# A Nanobody Against 5-Methylcytosine-Specific Restriction Protein A

Our target came from 5-methylcytosine-specific restriction protein A of Rhizobiaceae: MRGPRIAGKGAEAAFHAEMMGLYDRFSALGFRPVLLRRFVLLNGGVAAAKELVFKPGTTGLERLLDAGKPELSMEALMLRPEYQPLFSEAELKEAAQRLANATRTRSRGRLQAQPSERK

Our starting binder was a nanobody of 125 residues: QVQLVESGGGSVQAGGSLRLSCAASGKSLRAYLVGWFRQAPGKEREGVAALYDLFRLRYYADSVKGRFTVSLDNAKNTVYLQMNSLKPEDTALYYCAAREDLWRRWNNPEAYLYWGQGTQVTVSA

Folding the sequences together gives this model.
């Protein structure tokens, strides 16, 4: 027995910390997602991710891809093995599809970009 | 379209190490989920490890965690499975597989579209 096994409560707290860190990452990219930060503070990072994964253009995925840091996206965080148990199959499917779509659009160079919407 | 070729299998005594390679032609593996599976005689194929390098996602079966490490050399378009502290129960035919989507479980072999032919690993007591 070893290696710390984060209980469900521990994984939720760790994911919350990651979501709080998104504000700093986006600030470094010139973004101020104040409403996202407030939503995470009020409702928790898991609840925020569950809602935002279904709202295209609200998570900054494309900007993180352009900055060479797609691993820091909310969608990539949701798919980490330690965090996957926090989400439903539908939520994980949506995160995975958003990652695939953003990657496909960037690698083909000719496809229409999905609309991005700033907050 | 991706073609996968495994190499690096062989025989080793318990406690030893091996590194398997999975070289790809066609598309860059950086934007694929690349999985390692193994099948021992009389057993079902099971997921061992997987990597999606672009998003720095890595997955490991509990039985290999801490002993095996998956990595990508993007310049060679090759995924590696470094296997340390090998045990006789690691003896199996090891396969490399790739898929584009992430929504099904990483260790579900039915989700993978492209497969190599396999490389044998034998660990003697």
């Amino acid at each position: 027995m070893r290696g710390p096994r984060i209980a469900g409560k521990g994984a939720e707290a760790a994911f919350h910390a990651e979501m709080m860190g998104l504000y700093d990452r986006f600030s470094a990219l010139g973004f101020r997602p104040v409403l996202l930060r407030r939503f995470v503070l009020l409702n928790g990072g898991v609840a925020a991710a569950k809602e935002l994964v279904f709202k295209p253009g609200t998570t900054g995925l494309e900007r993180l891809l352009d900055a060479g840091k797609p691993e820091l996206s909310m969608e990539a965080l949701m798919l980490r093995p330690e965090y996957q148990p926090l989400f439903s199959e539908a939520e994980l499917k949506e995160a995975a599809q958003r990652l695939a779509n953003a990657t496909r659009t960037r690698s083909r160079g000719r496809l229409q970009a999905q609309p991005s919407e700033r907050k | 379209q991706v073609q996968l070729v495994e190499s690096g299998g062989g025989s080793v005594q318990a406690g030893g190490s091996l590194r398997l390679s999975c070289a790809a032609s066609g598309k860059s593996l950086r934007a694929y989920l690349v999985g390692w599976f193994r099948q021992a005689p009389g057993k079902e194929r099971e997921g061992v490890a997987a990597l999606y390098d672009l998003f720095r996602l890595r997955y490991y079966a509990d039985s290999v965690k801490g002993r095996f490490t998956v990595s990508l050399d993007n310049a060679k378009n090759t995924v590696y499975l470094q296997m340390n502290s090998l045990k006789p129960e690691d003896t199996a035919l090891y396969y490399c597989a790739a898929r584009e989507d992430l929504w099904r479980r990483w260790n579900n072999p039915e989700a993978y579209l492209y497969w190599g032919q396999g490389t044998q690993v034998t660990v003697s007591a």

The site was a largely helical surface, with nonpolar residues such as the target's Pro70, Ala76, Leu79 and Leu99 alongside charged ones such as Glu71 and Lys93. The nanobody met it with two loops. CDR2 supplied Leu54, Phe55, Arg56, Leu57 and Tyr59, while CDR3 supplied Glu100, Leu102 and Trp103. Residues are numbered sequentially along each chain, without an antibody scheme.

Every structure and every shift in binding here was computed, not measured. Each design was made from the best one so far, which I'll call the baseline, and compared with it.

## CDR2 and the periphery of CDR3

We began with Phe55Ile, Arg56Asp and Tyr59Met together, and the predicted verdict was greatly reduced binding. In the starting binder, Phe55 rested on the target's Pro70, Ala76 and Leu99, and Arg56 formed a salt bridge with its Glu71. Tyr59 lay against the target's Pro81 and hydrogen-bonded to the backbone of its Leu79. The variant could not be placed reliably. An aspartate facing a glutamate might be repelled, but no single change could be blamed, and we kept the starting design.

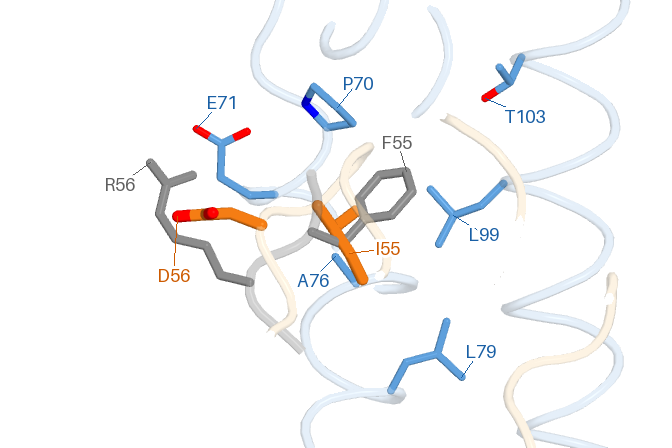
Phe55Ile and Arg56Asp, with old side chains in gray, new ones in orange, and target residues including Pro70, Glu71, Ala76 and Leu99 in blue. Only one of the repeated predictions is pictured each time, with dashes for its possible hydrogen bonds; a bond that most other predictions lack is treated as absent in the text.

The call for Arg105Gly, in CDR3, was that predicted binding went up. Neither the arginine nor the glycine kept a lasting contact with the target, so the contacts did not explain the gain. Glycine allows backbone shapes that other residues resist, which may have helped the loop settle. Gly105 entered the baseline.

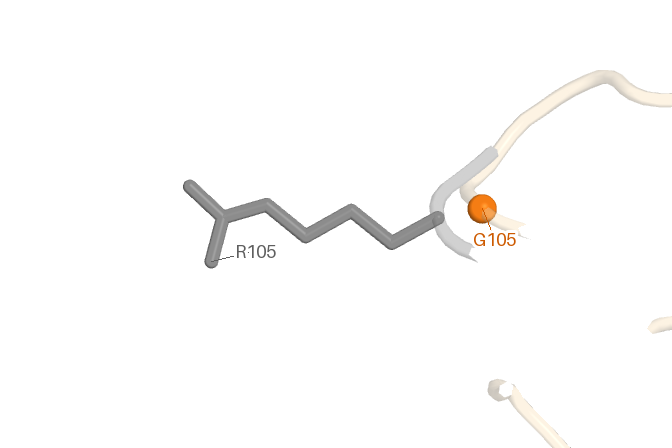
Arg105Gly, with no target residue near enough to be drawn.

Relative to that baseline, Arg56Lys in CDR2 was predicted to favor complex formation. The lysine still leaned on the target's Glu71, though without the salt bridge that arginine had made. Another salt bridge, from the binder's Glu100 to the target's Arg104, also disappeared. Those losses hardly explained an improvement, but they suggested that neither bridge was essential. Lysine preserved a long, positive side chain beside an acidic neighbor, and we carried it forward.

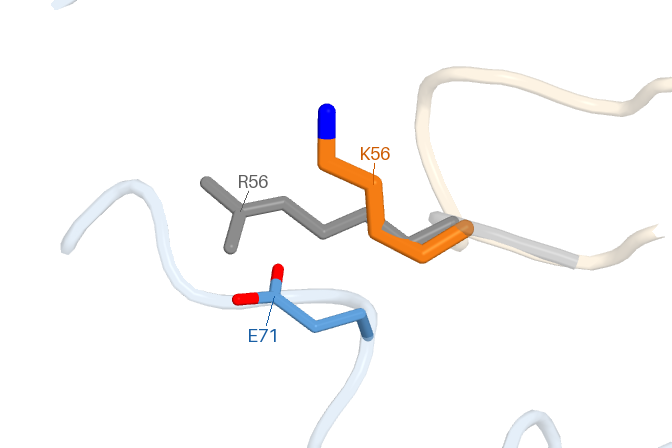
Arg56Lys beside the target's Glu71.

## CDR2 and the surface around the target's Pro70 and Pro81

With Leu54Ala in place, the binder's hold on the target was expected to loosen sharply. Leu54 had sat against the ring of the target's Pro70, and the alanine variant had no dependable bound arrangement. A methyl group probably could not reach the nonpolar surface that leucine had covered. Leu54 stayed.

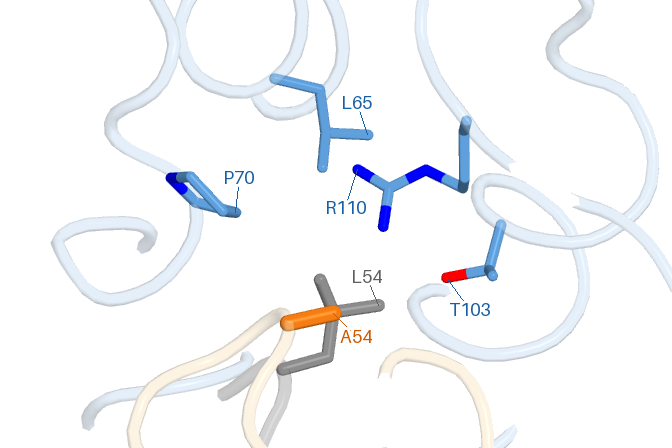
Leu54Ala with the target's Leu65, Pro70, Thr103 and Arg110.

With Lys56Arg, Arg58Gln and Tyr59Phe, the modelled association deteriorated badly. Beforehand, Lys56 had met the target's Glu71, Arg58 had grazed its Pro81, and Tyr59 had engaged both Pro81 and the Leu79 backbone. Afterward, the binder's position was uncertain. Arginine at 56 had already proved compatible with a defined complex, so I would suspect the other changes, especially the removal of tyrosine's hydrogen-bonding hydroxyl. This design could not separate them, and all three were dropped.

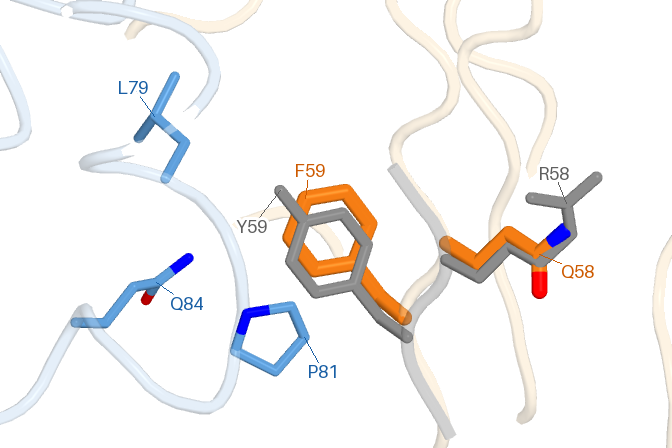
Tyr59Phe and Arg58Gln near the target's Leu79, Pro81 and Gln84.

The Tyr52Arg variant's computed affinity was far lower than the baseline's. Tyr52, in CDR2, only brushed the target's Thr103, and arginine found no regular partner. So small a lost contact did not account for so large an effect. Perhaps the aromatic ring supported the loop's shape in a way a flexible, charged chain could not. We retained the tyrosine.

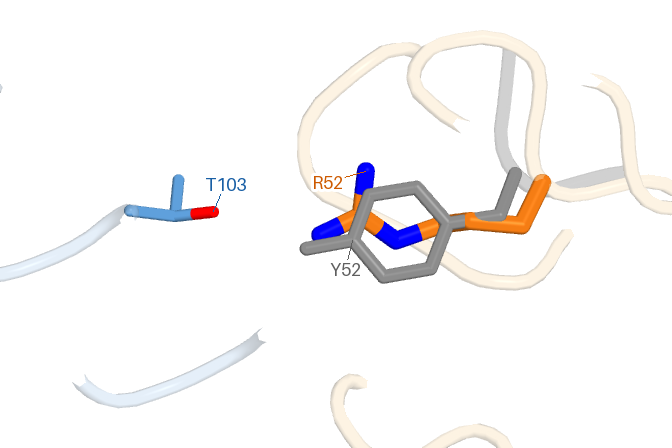
Tyr52Arg next to the target's Thr103.

For Phe55Ile alone, the predicted verdict was much weaker binding. Isoleucine kept phenylalanine's target neighbors, Pro70, Ala76 and Leu99, and added Glu71 and Leu79. But the binder shifted, and its Tyr59 lost the hydrogen bond to the target's Leu79 backbone. Notice that touching more residues did not mean fitting better. The flat ring likely seated the loop in a way the branched side chain could not, and Phe55 remained.

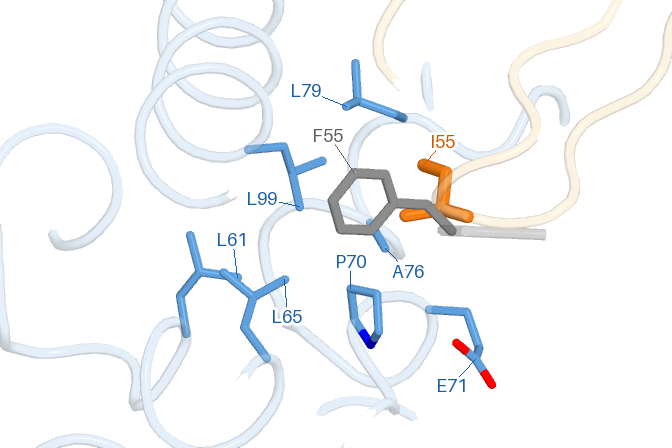
Phe55Ile among target residues including Pro70, Glu71, Ala76, Leu79 and Leu99.

## The nonpolar patch and its rim

The call on Tyr52Ser, Phe55Asp and Glu100Ala was that predicted binding went far down. In the baseline, Tyr52 and Glu100 only skimmed the target, at Thr103 and Ala100 respectively, whereas Phe55 covered its Pro70, Ala76 and Leu99. No convincing complex emerged for the variant. Burying aspartate's charge against that patch would be costly, although the other changes may have contributed. None was kept.

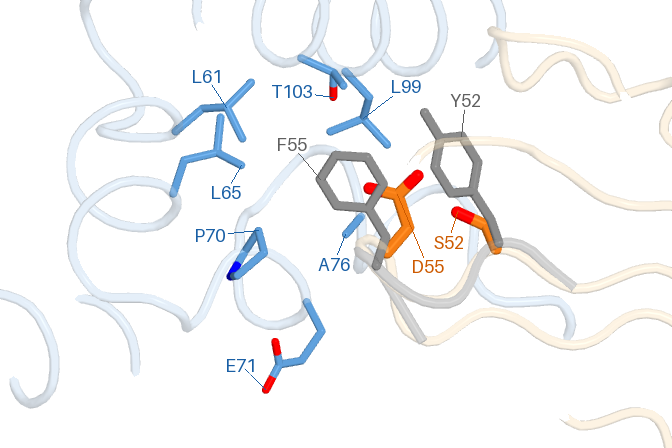
Phe55Asp and Tyr52Ser laid onto the earlier design's pose, with target residues including Pro70, Ala76, Leu99 and Thr103.

Compared with the baseline, Ala31Lys, Leu57Tyr and Glu100Tyr were predicted to strongly disfavor complex formation. Ala31, in CDR1, had lightly touched the target's Thr103, as Glu100 had its Ala100, while Leu57 nestled against its Leu79 and Arg80. The variant found no clear seat. All three replacements added bulk, so crowding was plausible, but we could not tell where. The baseline stood.

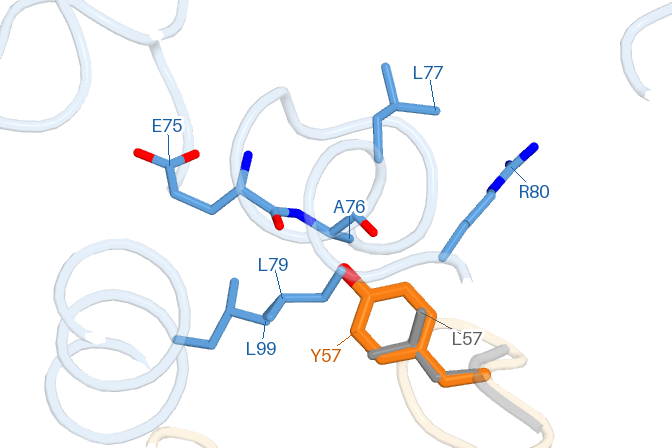
Leu57Tyr overlaid on the earlier design's pose, near target residues including Ala76, Leu79 and Arg80.

## Contacts with the target's Leu79, Lys93 and Glu71

Once Tyr59Met was introduced by itself, the binder's modelled grip loosened greatly. Tyrosine had offered a ring to the target's Pro81 and a hydrogen bond to its Leu79 backbone. With methionine, the complex was poorly defined. A flexible chain with neither ring nor hydroxyl probably could not fill those roles, so Tyr59 stayed.

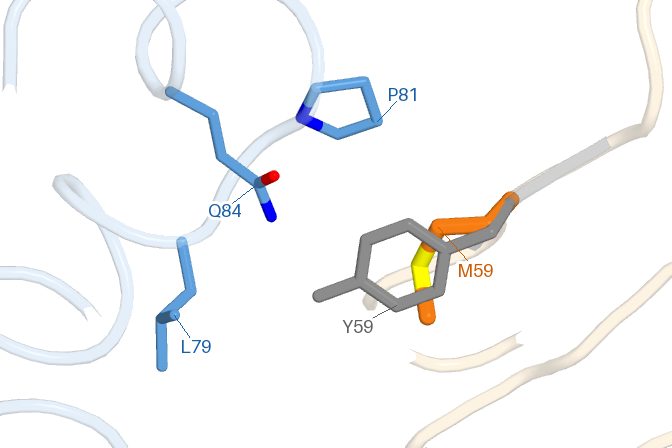
Tyr59Met placed on the earlier design's pose, beside the target's Leu79, Pro81 and Gln84.

With Trp103Leu, in CDR3, the predicted association worsened severely. Tryptophan had lain against the target's Lys93, and the leucine variant could not be positioned with confidence. Remember that lysine has a long hydrocarbon stem beneath its charge. A broad aromatic face may have covered that stem better than leucine could. The change was discarded.

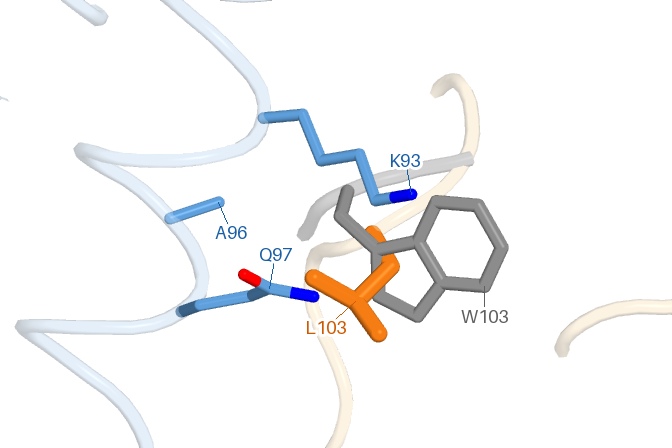
Trp103Leu laid onto the earlier design's pose, with the target's Lys93, Ala96 and Gln97.

The variant carrying Lys56Gly, Pro109Lys and Leu113Ala had lower computed affinity than the baseline. Where Lys56 had rested on the target's Glu71, glycine scarcely reached it. The binder's positions 109 and 113, in CDR3, had no persistent target contact before or after. Losing lysine's reach and charge was the most visible explanation, though indirect effects from CDR3 remained possible. We kept none of these changes.

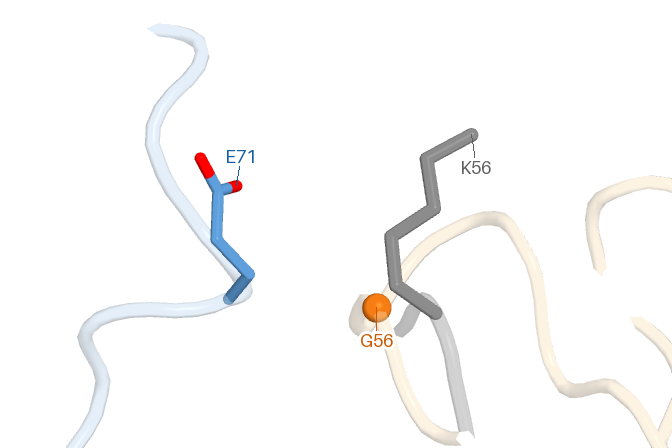
Lys56Gly beside the target's Glu71.

On Leu57Tyr alone, the verdict was a large fall in predicted binding. Leucine had fitted against the target's Leu79 and Arg80, while tyrosine left no trustworthy bound structure. This change was therefore harmful even without its earlier companions. I would infer that the space suited a compact aliphatic group better than a long, rigid ring with a polar tip. Leu57 remained.

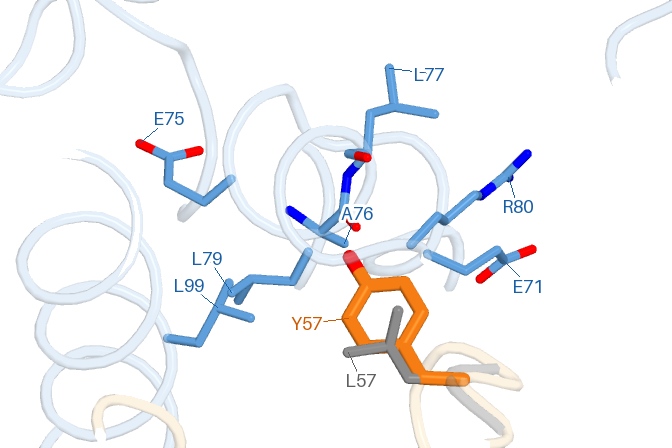
Leu57Tyr superimposed on the earlier design's pose, among target residues including Glu75, Ala76, Leu79 and Arg80.

For Tyr59Ile, the call was that modelled binding dropped steeply. Tyrosine's contacts with the target's Pro81 and Leu79 backbone gave way to an uncertain placement. Isoleucine had now fared like methionine, suggesting that hydrophobicity alone was insufficient here and that tyrosine's shape, its hydrogen bond, or both mattered. The baseline was unchanged.

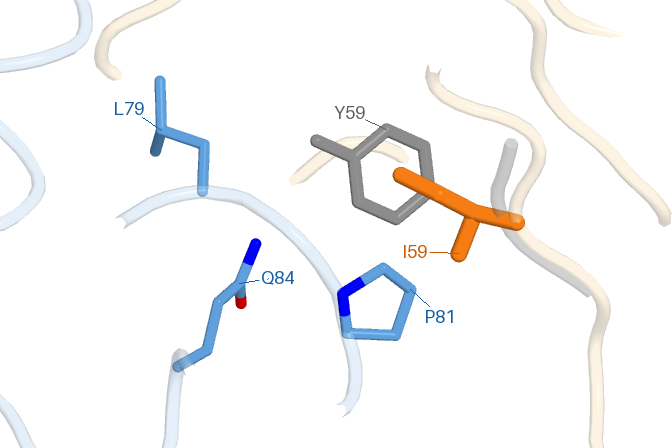
Tyr59Ile set onto the earlier design's pose, near the target's Leu79, Pro81 and Gln84.

## CDR3 and the helix bearing the target's Lys93

Relative to the baseline, Trp103Tyr, Arg104Pro and Leu113Lys were predicted to strongly favor complex formation. Tyr103 preserved the contact with the target's Lys93 and added a hydrogen bond to its Glu89, whose carboxylate is a natural partner for a hydroxyl. The binder's Leu102 also regained packing against the target's Leu79 and Ala96, which had lapsed since the starting design.

The binder's positions 104 and 113 made no sustained target contact in either form, although proline might have stiffened the loop in a useful shape. Tyrosine offered the clearest chemical story, but the credit belonged to the set, and all three changes joined the baseline.

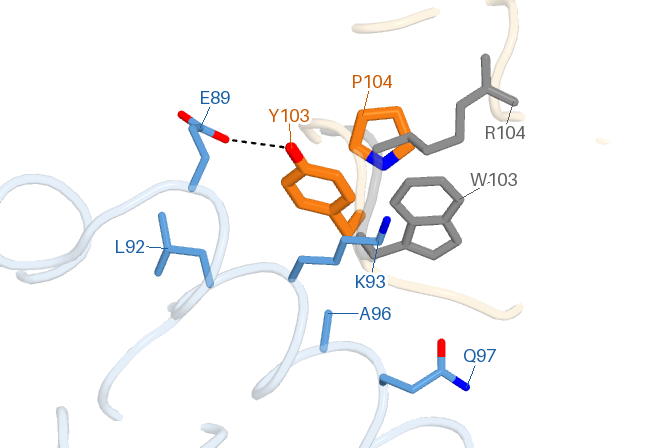
Trp103Tyr and Arg104Pro with the target's Glu89, Leu92, Lys93, Ala96 and Gln97.

With Tyr103Ile present, the binder's hold was expected to loosen. Isoleucine still met the target's Lys93 and also reached Ala96, but it could not hydrogen-bond to Glu89, and the binder's Leu102 lost its packing against the target's Leu79. Taken with the earlier leucine variant, this suggested a preference for an aromatic ring at binder position 103. We kept Tyr103.

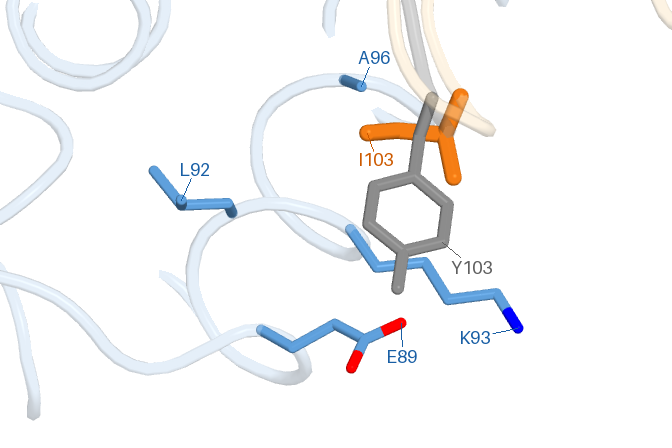
Tyr103Ile facing the target's Glu89, Leu92, Lys93 and Ala96.

## CDR2 against the target's Ala76 and Leu79

With Leu57Tyr made on this newer baseline, the computed association again deteriorated sharply. Leucine had still been lodged against the target's Leu79 and Arg80, and tyrosine again left the binder without a reliable placement. The revised CDR3 evidently could not offset what looked like a poor fit in CDR2, so leucine stayed.

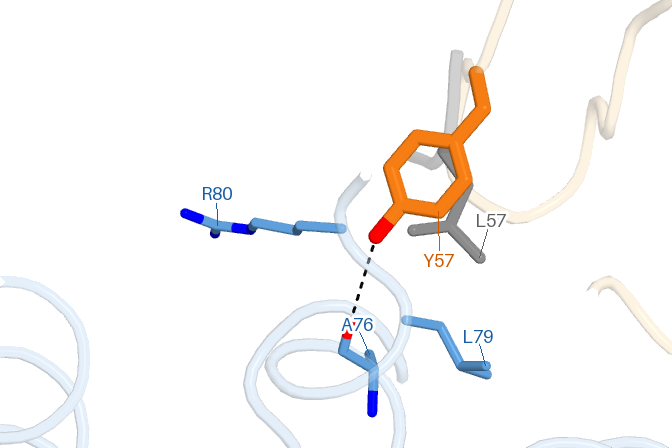
Leu57Tyr beside the target's Ala76, Leu79 and Arg80.

The design combining Arg30Asn, Phe55Val and Tyr59Phe had far lower predicted affinity than the baseline. Position 30, in CDR1, had no stable target contact either way. Val55 retained the contacts with the target's Pro70, Ala76 and Leu99 and added Glu71, while Phe59 stayed on its Pro81 but lost the hydrogen bond to Leu79. New packing of the binder's Leu54 on the target's Thr103, and of Tyr103 on the target's Glu89, did not compensate. The missing ring at 55 and hydroxyl at 59 were both plausible causes, though this design isolated neither, and it was set aside.

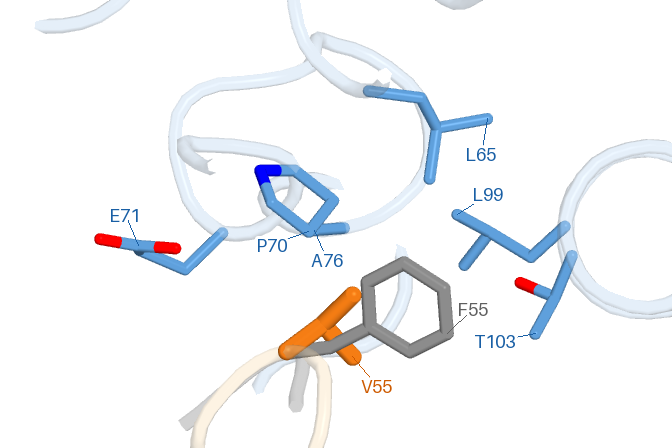
Phe55Val among target residues including Pro70, Glu71, Ala76 and Leu99.

## The whole interface

The best design overall carried Arg56Lys, Trp103Tyr, Arg104Pro, Arg105Gly and Leu113Lys. Its interface was modelled with confidence, and its predicted binding was far better than the starting nanobody's.

This was its sequence: QVQLVESGGGSVQAGGSLRLSCAASGKSLRAYLVGWFRQAPGKEREGVAALYDLFKLRYYADSVKGRFTVSLDNAKNTVYLQMNSLKPEDTALYYCAAREDLYPGWNNPEAYKYWGQGTQVTVSA

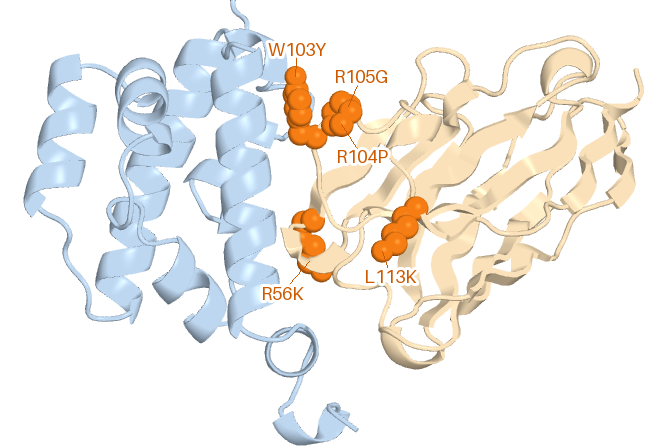
The whole final complex, with the target in pale blue, the binder in pale orange, and side chains that differ from the start as orange spheres.

So what did this target want? In CDR2, the predictions favored closely fitted side chains: Leu54 on the target's Pro70, the Phe55 ring across its Pro70, Ala76 and Leu99, and Leu57 against its Leu79 and Arg80. They favored Tyr59 for pairing a ring on the target's Pro81 with a hydrogen bond to its Leu79 backbone, and lysine over arginine at binder position 56, beside the target's Glu71.

In CDR3, they favored a nonpolar Leu102 against the target's Leu79, Ala96 and Leu99, and an aromatic residue at 103 along its Lys93. The best arrangement had tyrosine there, reaching the target's Glu89, accompanied by the binder's Pro104, Gly105 and Lys113, whose roles the contacts left unexplained.

The predictions argued against shortening the binder's Leu54 to alanine, enlarging Leu57 to tyrosine, putting arginine in place of Tyr52, or trading the rings at 55, 59 and 103 for aliphatic chains. Above all, they favored keeping CDR2's shape and its hydrogen bond to the target's backbone over simply touching more of the target.